Substitutions in a minibinder against a bacterial acetyltransferase

The target was a bacterial acetyltransferase, or possibly one domain of it: MQTTIHIRPDDLSGDATRRLIAQHLAGMHATSPPESVHALDLDALTDASISFWSAWAARRQDGDVAQNPREPVEELAGIGALKTIDGARGELKSMRVDDRFLGAGVGRALLRHIVAVARARGMTSLWLETGSTAEFVPAQRLYASEGFVECGPFEGYAPDPFSVFMTRAI

The starting design was an 86-residue minibinder: GEEERKALRNHQFRMLLDFAQDIFTVVLNAGGPVDAQIDMVEILIDAIEKALEKMGDDPFFEGMRKAEEDFLEQLEEKLEELKAMQ

The two are predicted to dock like this:
Amino acid sequence: MQTTIHIRPDDLSGDATRRLIAQHLAGMHATSPPESVHALDLDALTDASISFWSAWAARRQDGDVAQNPREPVEELAGIGALKTIDGARGELKSMRVDDRFLGAGVGRALLRHIVAVARARGMTSLWLETGSTAEFVPAQRLYASEGFVECGPFEGYAPDPFSVFMTRAI
Amino acid sequence: GEEERKALRNHQFRMLLDFAQDIFTVVLNAGGPVDAQIDMVEILIDAIEKALEKMGDDPFFEGMRKAEEDFLEQLEEKLEELKAMQ
């Protein structure tokens, strides 16, 4: 069963994207919490330093035939973001794959796309934070398989026993 | 133990806040349809309000509560602004 994945820039205005974000936030509440504060700077929030992409999967429905093919229903399968740290470094953020598409290569496709975009922007390294608990082991394995290695906290992050920080030269 | 559970809870509140702030940044910069912006801001408000409910008045979360309350004010201010545009 093969899934074709199309990745595109996303301004988060679509219903499916908002639904996936709501689902992600709800999932974060179901798994458990907390520590430490960074003051929100509204001017920094209006900086165009963060870009989002969505990954869309066209799943072939059983029984679809040529005489009455419905247009492939593209389903939102995941999101990911790239935040500019500076001209040489980017931060991979907001990586989320819809549970229905786990194991279909969505996370890897998003990651590779964002790496390609970062290179095109002239960046020479990517950085990320992910979780250290068991549910994040698949994400850690994905990043390691794509050349990321564990590092210390970066860019205002503090050491946190529930975080793993990783970096990759690109 | 109980201290470890609270520490994990605080970490996840931080991750939720960080994610919600990134989403809000996109809303501020993109300027898409007002209805879509309202919907997204309401989603973020709901998530932050639920996080605050889970923190309660426990002093352990004092710093995180402040950060999320400050962000909630910004979200509510933006929501009022957007609704006035309708």

All structures and outcomes here were predicted by computation, and none was measured in the lab.

The first mutant combined Q12W and F60V. Q12, in binder helix 1, lay against target S32 and P33 and hydrogen-bonded to the S32 backbone, while the loop residue F60 had no consistent partner. The mutant ranked level with the starting design, which remained the template. W12 reached target M28, P33 and F136, and V60 met target V37, so added nonpolar contact may have merely offset the lost hydrogen bond.

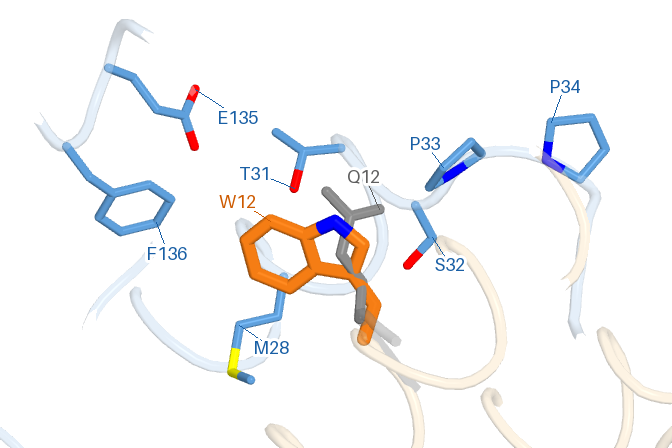
Q12W near target M28, S32, P33 and F136, with the old side chain gray, the new one orange and target residues blue. Dashes in these pictures mark polar contacts in a single prediction; the text goes by what most predictions agree on, which may be fewer bonds.

Q74F replaced a helix 3 glutamine that grazed target L42 and L45. The ranking hardly moved, and the glutamine stayed. F74 settled against both leucines, a reasonable chemical match that apparently added little.

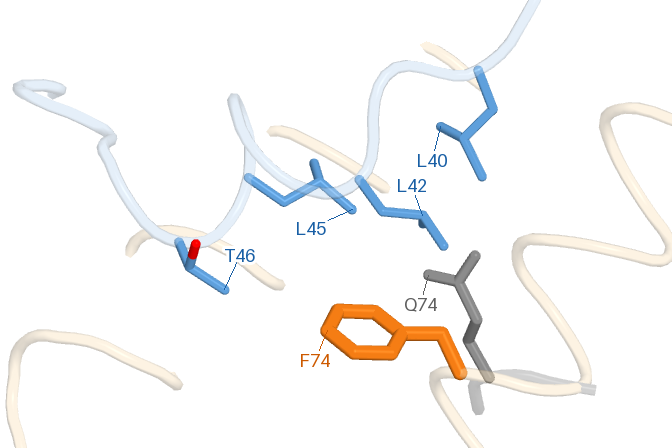
Q74F beside target L40, L42, L45 and T46.

N10V came with M64Y. In helix 1, N10 had touched target P34 and E35 and hydrogen-bonded to the E35 backbone; in helix 3, M64 had brushed target V37. The pair was computed to be neutral and was not kept. V10 had no lasting contact and Y64 only skimmed target A39 and L40, suggesting that the asparagine's bond was dispensable in this template.

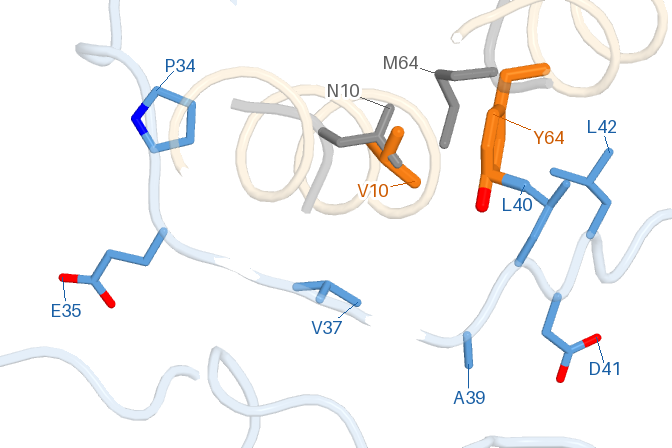
N10V and M64Y with target P34, E35, V37, A39 and L40.

The next mutant carried L16Y in helix 1 and M40L in helix 2. L16 had rested on target M28 and H29, and M40 on target R18 and I21. It ranked higher and became the template. Y16 spread along a target helix, over H24, L25, G27 and M28, while binder L40 met target L12 and R18. The broad ring plausibly covered that helix better, although this mutant could not separate the two substitutions.

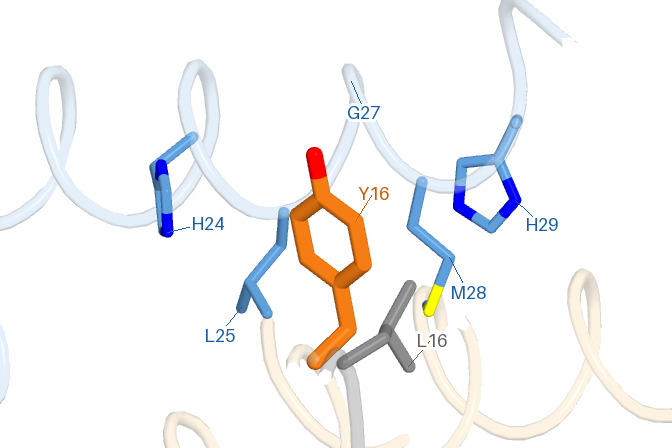
L16Y against target H24, L25, G27, M28 and H29.

In helix 2, A36D was paired with the reversion L40M. Binder A36 had touched target S13, and binder L40 target L12 and R18. With the ranking about the same, the template stood. D36 added a salt bridge to target R18, and M40 returned to target R18 and I21. Leucine and methionine both seemed acceptable at position 40, unless the new bridge masked a loss.

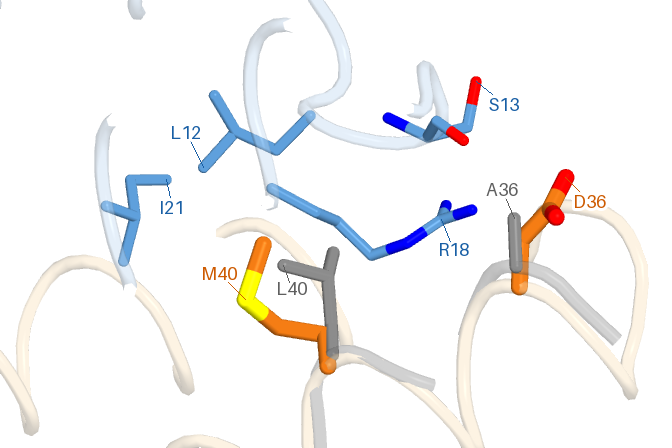
L40M and A36D near target L12, S13, R18 and I21.

G63D put an acid in place of a helix 3 glycine that had no regular contact with the target. It ranked neither better nor worse and was set aside. D63 found no partner either, so the position probably lay too far from the interface to matter.

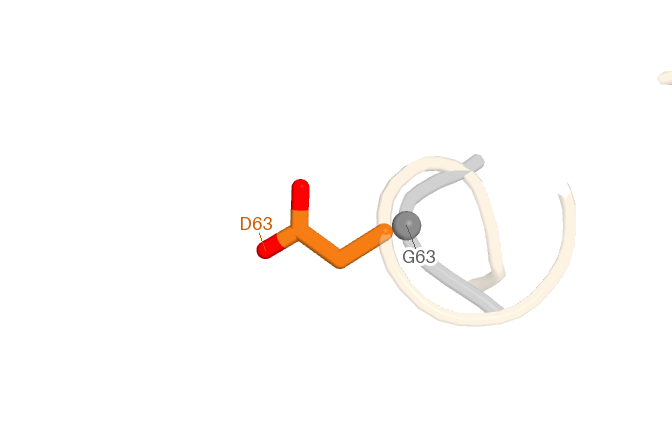
G63D, with no target residue near enough to draw.

L8I and I43V were tried together. L8, in helix 1, had contacted target P33, P34 and F162, and I43, in helix 2, target R18 and A22. The mutant ranked lower and was dropped. Both new residues kept those partners, but binder H11 and R14 lost their hydrogen bond and salt bridge to target D160, with H11 bonding to target S163 instead. That disturbance may explain the cost, though either substitution could have caused it.

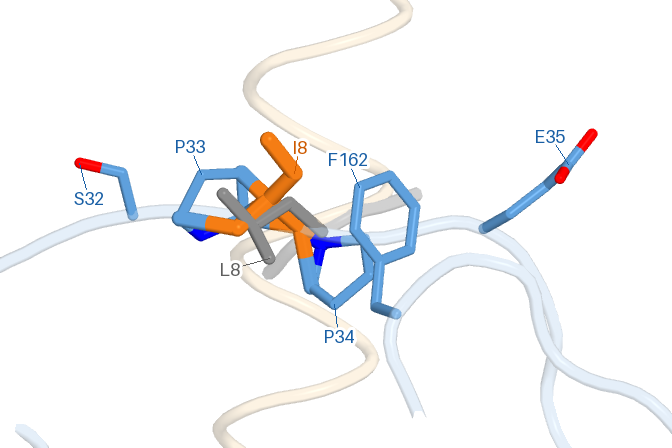
L8I among target P33, P34, E35 and F162.

R5E and K6W changed the beginning of helix 1, where R5 had lightly touched target P33 and P34 and K6 had no stable contact. The combination was computed to be favorable, and both entered the template. E5 stayed clear of the target, while W6 lay against target P33. Aromatic rings pack well on proline, a possible reason for the gain, but the shift toward negative charge could also have contributed.

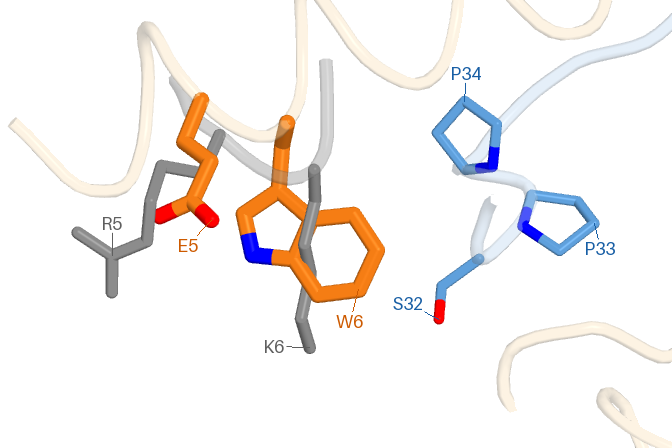
K6W and R5E beside target S32, P33 and P34.

Next came A36V with L40H, at the helix 2 positions that touched target S13 and target L12 and R18, respectively. This mutant ranked far worse and was discarded. V36 still met S13, and H40 kept the leucine's partners while hydrogen-bonding to the target L12 backbone. A polar ring may fit poorly between a leucine and an arginine's aliphatic stem, though the bulkier valine could share the blame.

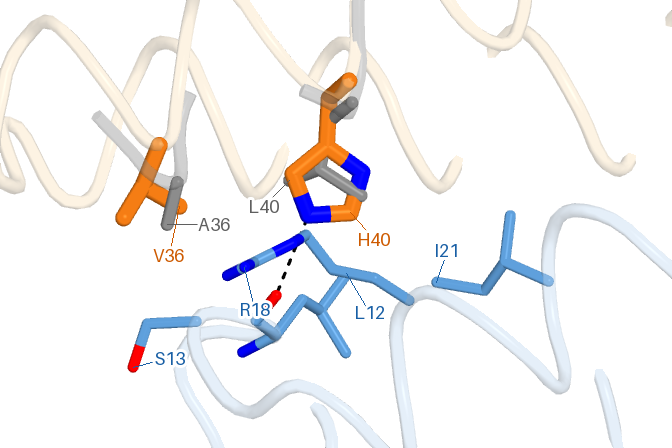
L40H and A36V with target L12, S13, R18 and I21.

L40E was combined with F71A. Binder L40 had sat against target L12 and R18, and F71, in helix 3, against the target's own L40. The pair ranked far lower, leaving the template unchanged. The complex could not be modelled reliably, so no new contacts could be read. Placing a charge at a site suited to nonpolar residues and removing an aromatic contact were both plausible costs.

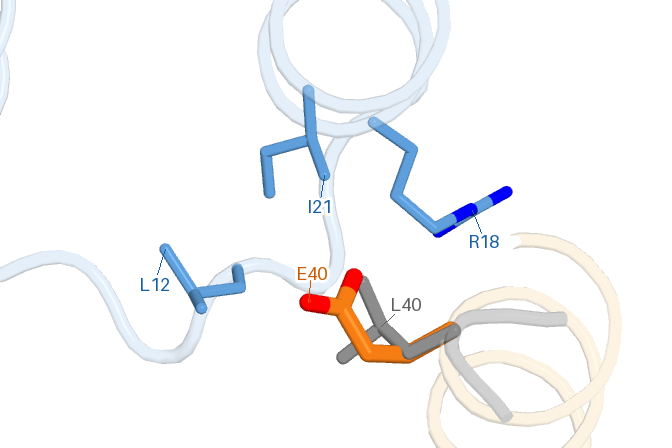
L40E, laid onto the template's pose, near target L12, R18 and I21.

A67E lengthened a helix 3 residue that had only just reached target A39. It ranked better and was carried forward. E67 extended along target V37, A39 and L40 and hydrogen-bonded to the backbone of that leucine. Glutamate probably supplied both the length to reach this loop and an acceptor for a backbone amide.

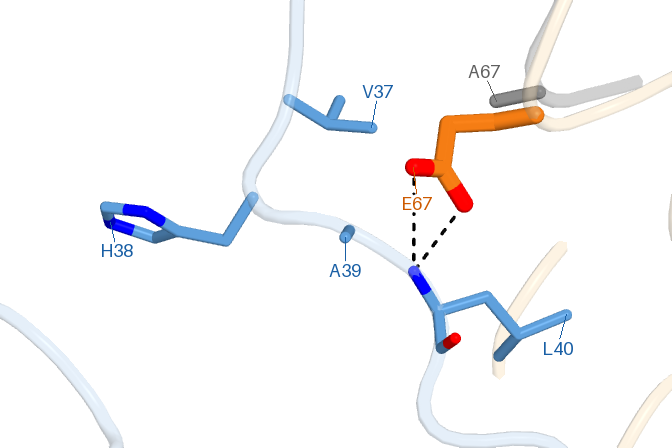
A67E alongside target V37, H38, A39 and L40.

Y16A removed the helix 1 ring that covered target H24, L25, G27, M28 and T31. The substitution was computed to be strongly unfavorable, and tyrosine was retained. A16 touched only target M28, and binder R9 and N10 lost hydrogen bonds to the backbone of target S32 and P33. The large side chain thus appeared both to cover the target helix and to steady contacts with the following loop.

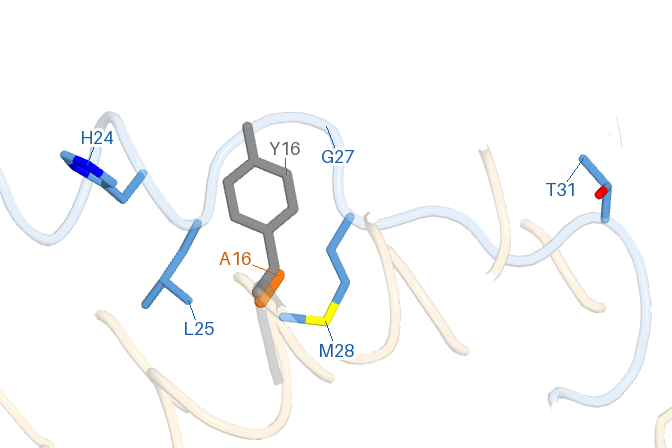
Y16A facing target H24, L25, G27, M28 and T31.

Another mutant joined T25H in helix 1 to A36E in helix 2. T25 had contacted target A48 and I50, and A36 target S13 and R18. It ranked far below the template and was not adopted. H25 added a hydrogen bond to the target L45 backbone, while E36 bonded to target S13 but left R18. Farther off, binder W6, R9 and N10 lost interactions with target S32, so one or both larger residues may have shifted the binder.

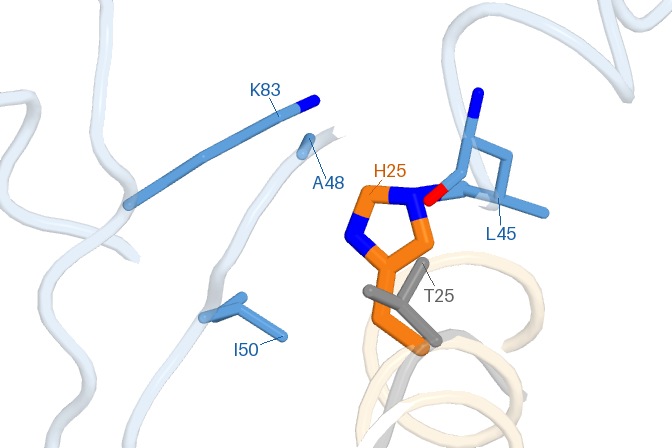
T25H near target L45, A48, I50 and K83.

L8I was then paired with F24L, also in helix 1. L8 now rested on target F162, and F24 had marginal contact with target L45. The result ranked worse, and neither substitution was kept. I8 touched target T133 and F162, and L24 engaged target L45, but binder H11 and R14 again lost their bonds to target D160. The recurrence pointed to the beta-branched isoleucine, although it was never tested alone.

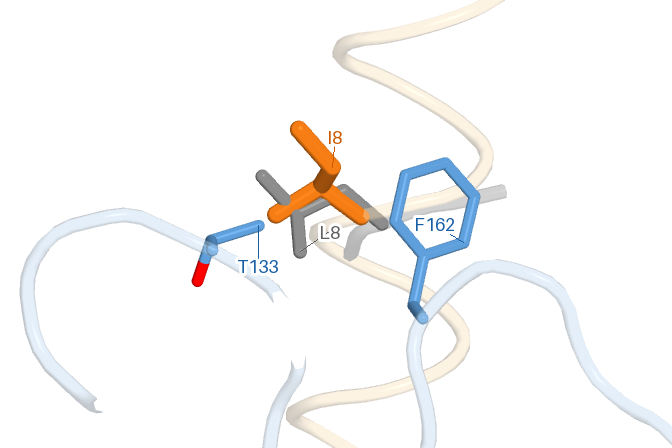
L8I beside target T133 and F162.

L17F and V26A both altered helix 1, where L17 had grazed target M28 and V26 had nestled against target L12 and F52. Computed to be unfavorable, the pair was left out. F17 reached target M28, A39 and L40, whereas A26 kept only F52, and binder R9 and N10 lost hydrogen bonds to target S32. Those losses may have outweighed the new ring's contacts.

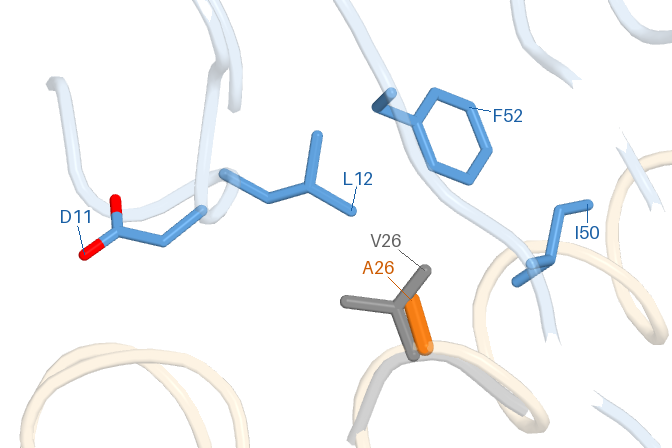
V26A with target D11, L12, I50 and F52.

M15N replaced a helix 1 methionine that scarcely met target E129. The mutant ranked far lower, so methionine stayed. N15 made only glancing contact with target M28 and E129, and binder R9 and N10 lost hydrogen bonds to the target S32 and P33 backbone. The residue's own contacts did not explain so large an effect; asparagine's polarity or low helix propensity may have unsettled the binder.

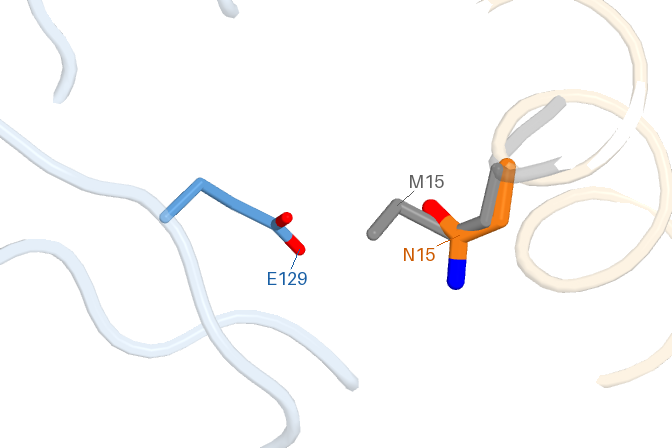
M15N next to target E129.

The best design carried R5E, K6W, L16Y, M40L and A67E, ranked far higher than the start, and had a confidently predicted interface: GEEEEWALRNHQFRMYLDFAQDIFTVVLNAGGPVDAQIDLVEILIDAIEKALEKMGDDPFFEGMRKEEEDFLEQLEEKLEELKAMQ

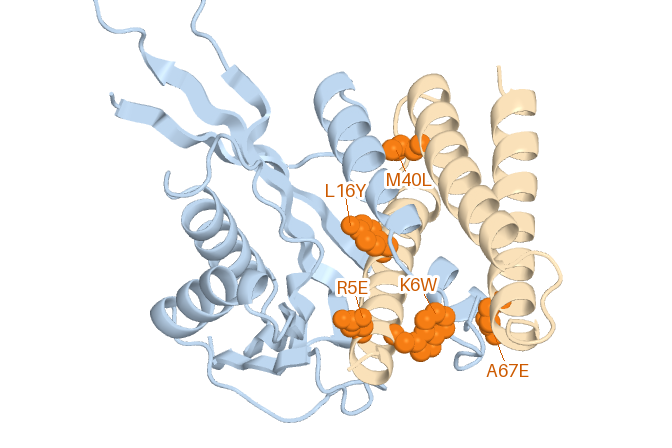
The whole final complex, with the target pale blue, the binder pale orange and the side chains that differ from the start as orange spheres.

For this target, the predictions favored an interface built on binder helix 1. It wanted a large aromatic residue at position 16, over target H24 to M28. Nonpolar F19, I23 and V26 covered the patch around target L12, I21 and F52, while H11 and R14 bonded to target D160, R14 to target E129, and D22 to target K93. Of these six, only V26 was varied, so the roles of the others were inferred from the modelled contacts.

Around that core, the predictions favored leucine or methionine at binder position 40 against target R18, and glutamate at 67 reaching the backbone of target L40. Tryptophan at 6, near the target S32 and P33 loop, was favored together with glutamate at 5, and methionine was much preferred to asparagine at 15.

The clearest things to avoid were Y16A and M15N. Paired substitutions also cautioned against isoleucine at 8, histidine or glutamate at 40, more bulk at 25, valine or glutamate at 36, and alanine at 26 or 71. Extra contacts did not reliably raise the ranking, and mutants that gained them while losing bonds to target D160 or S32 generally ranked lower.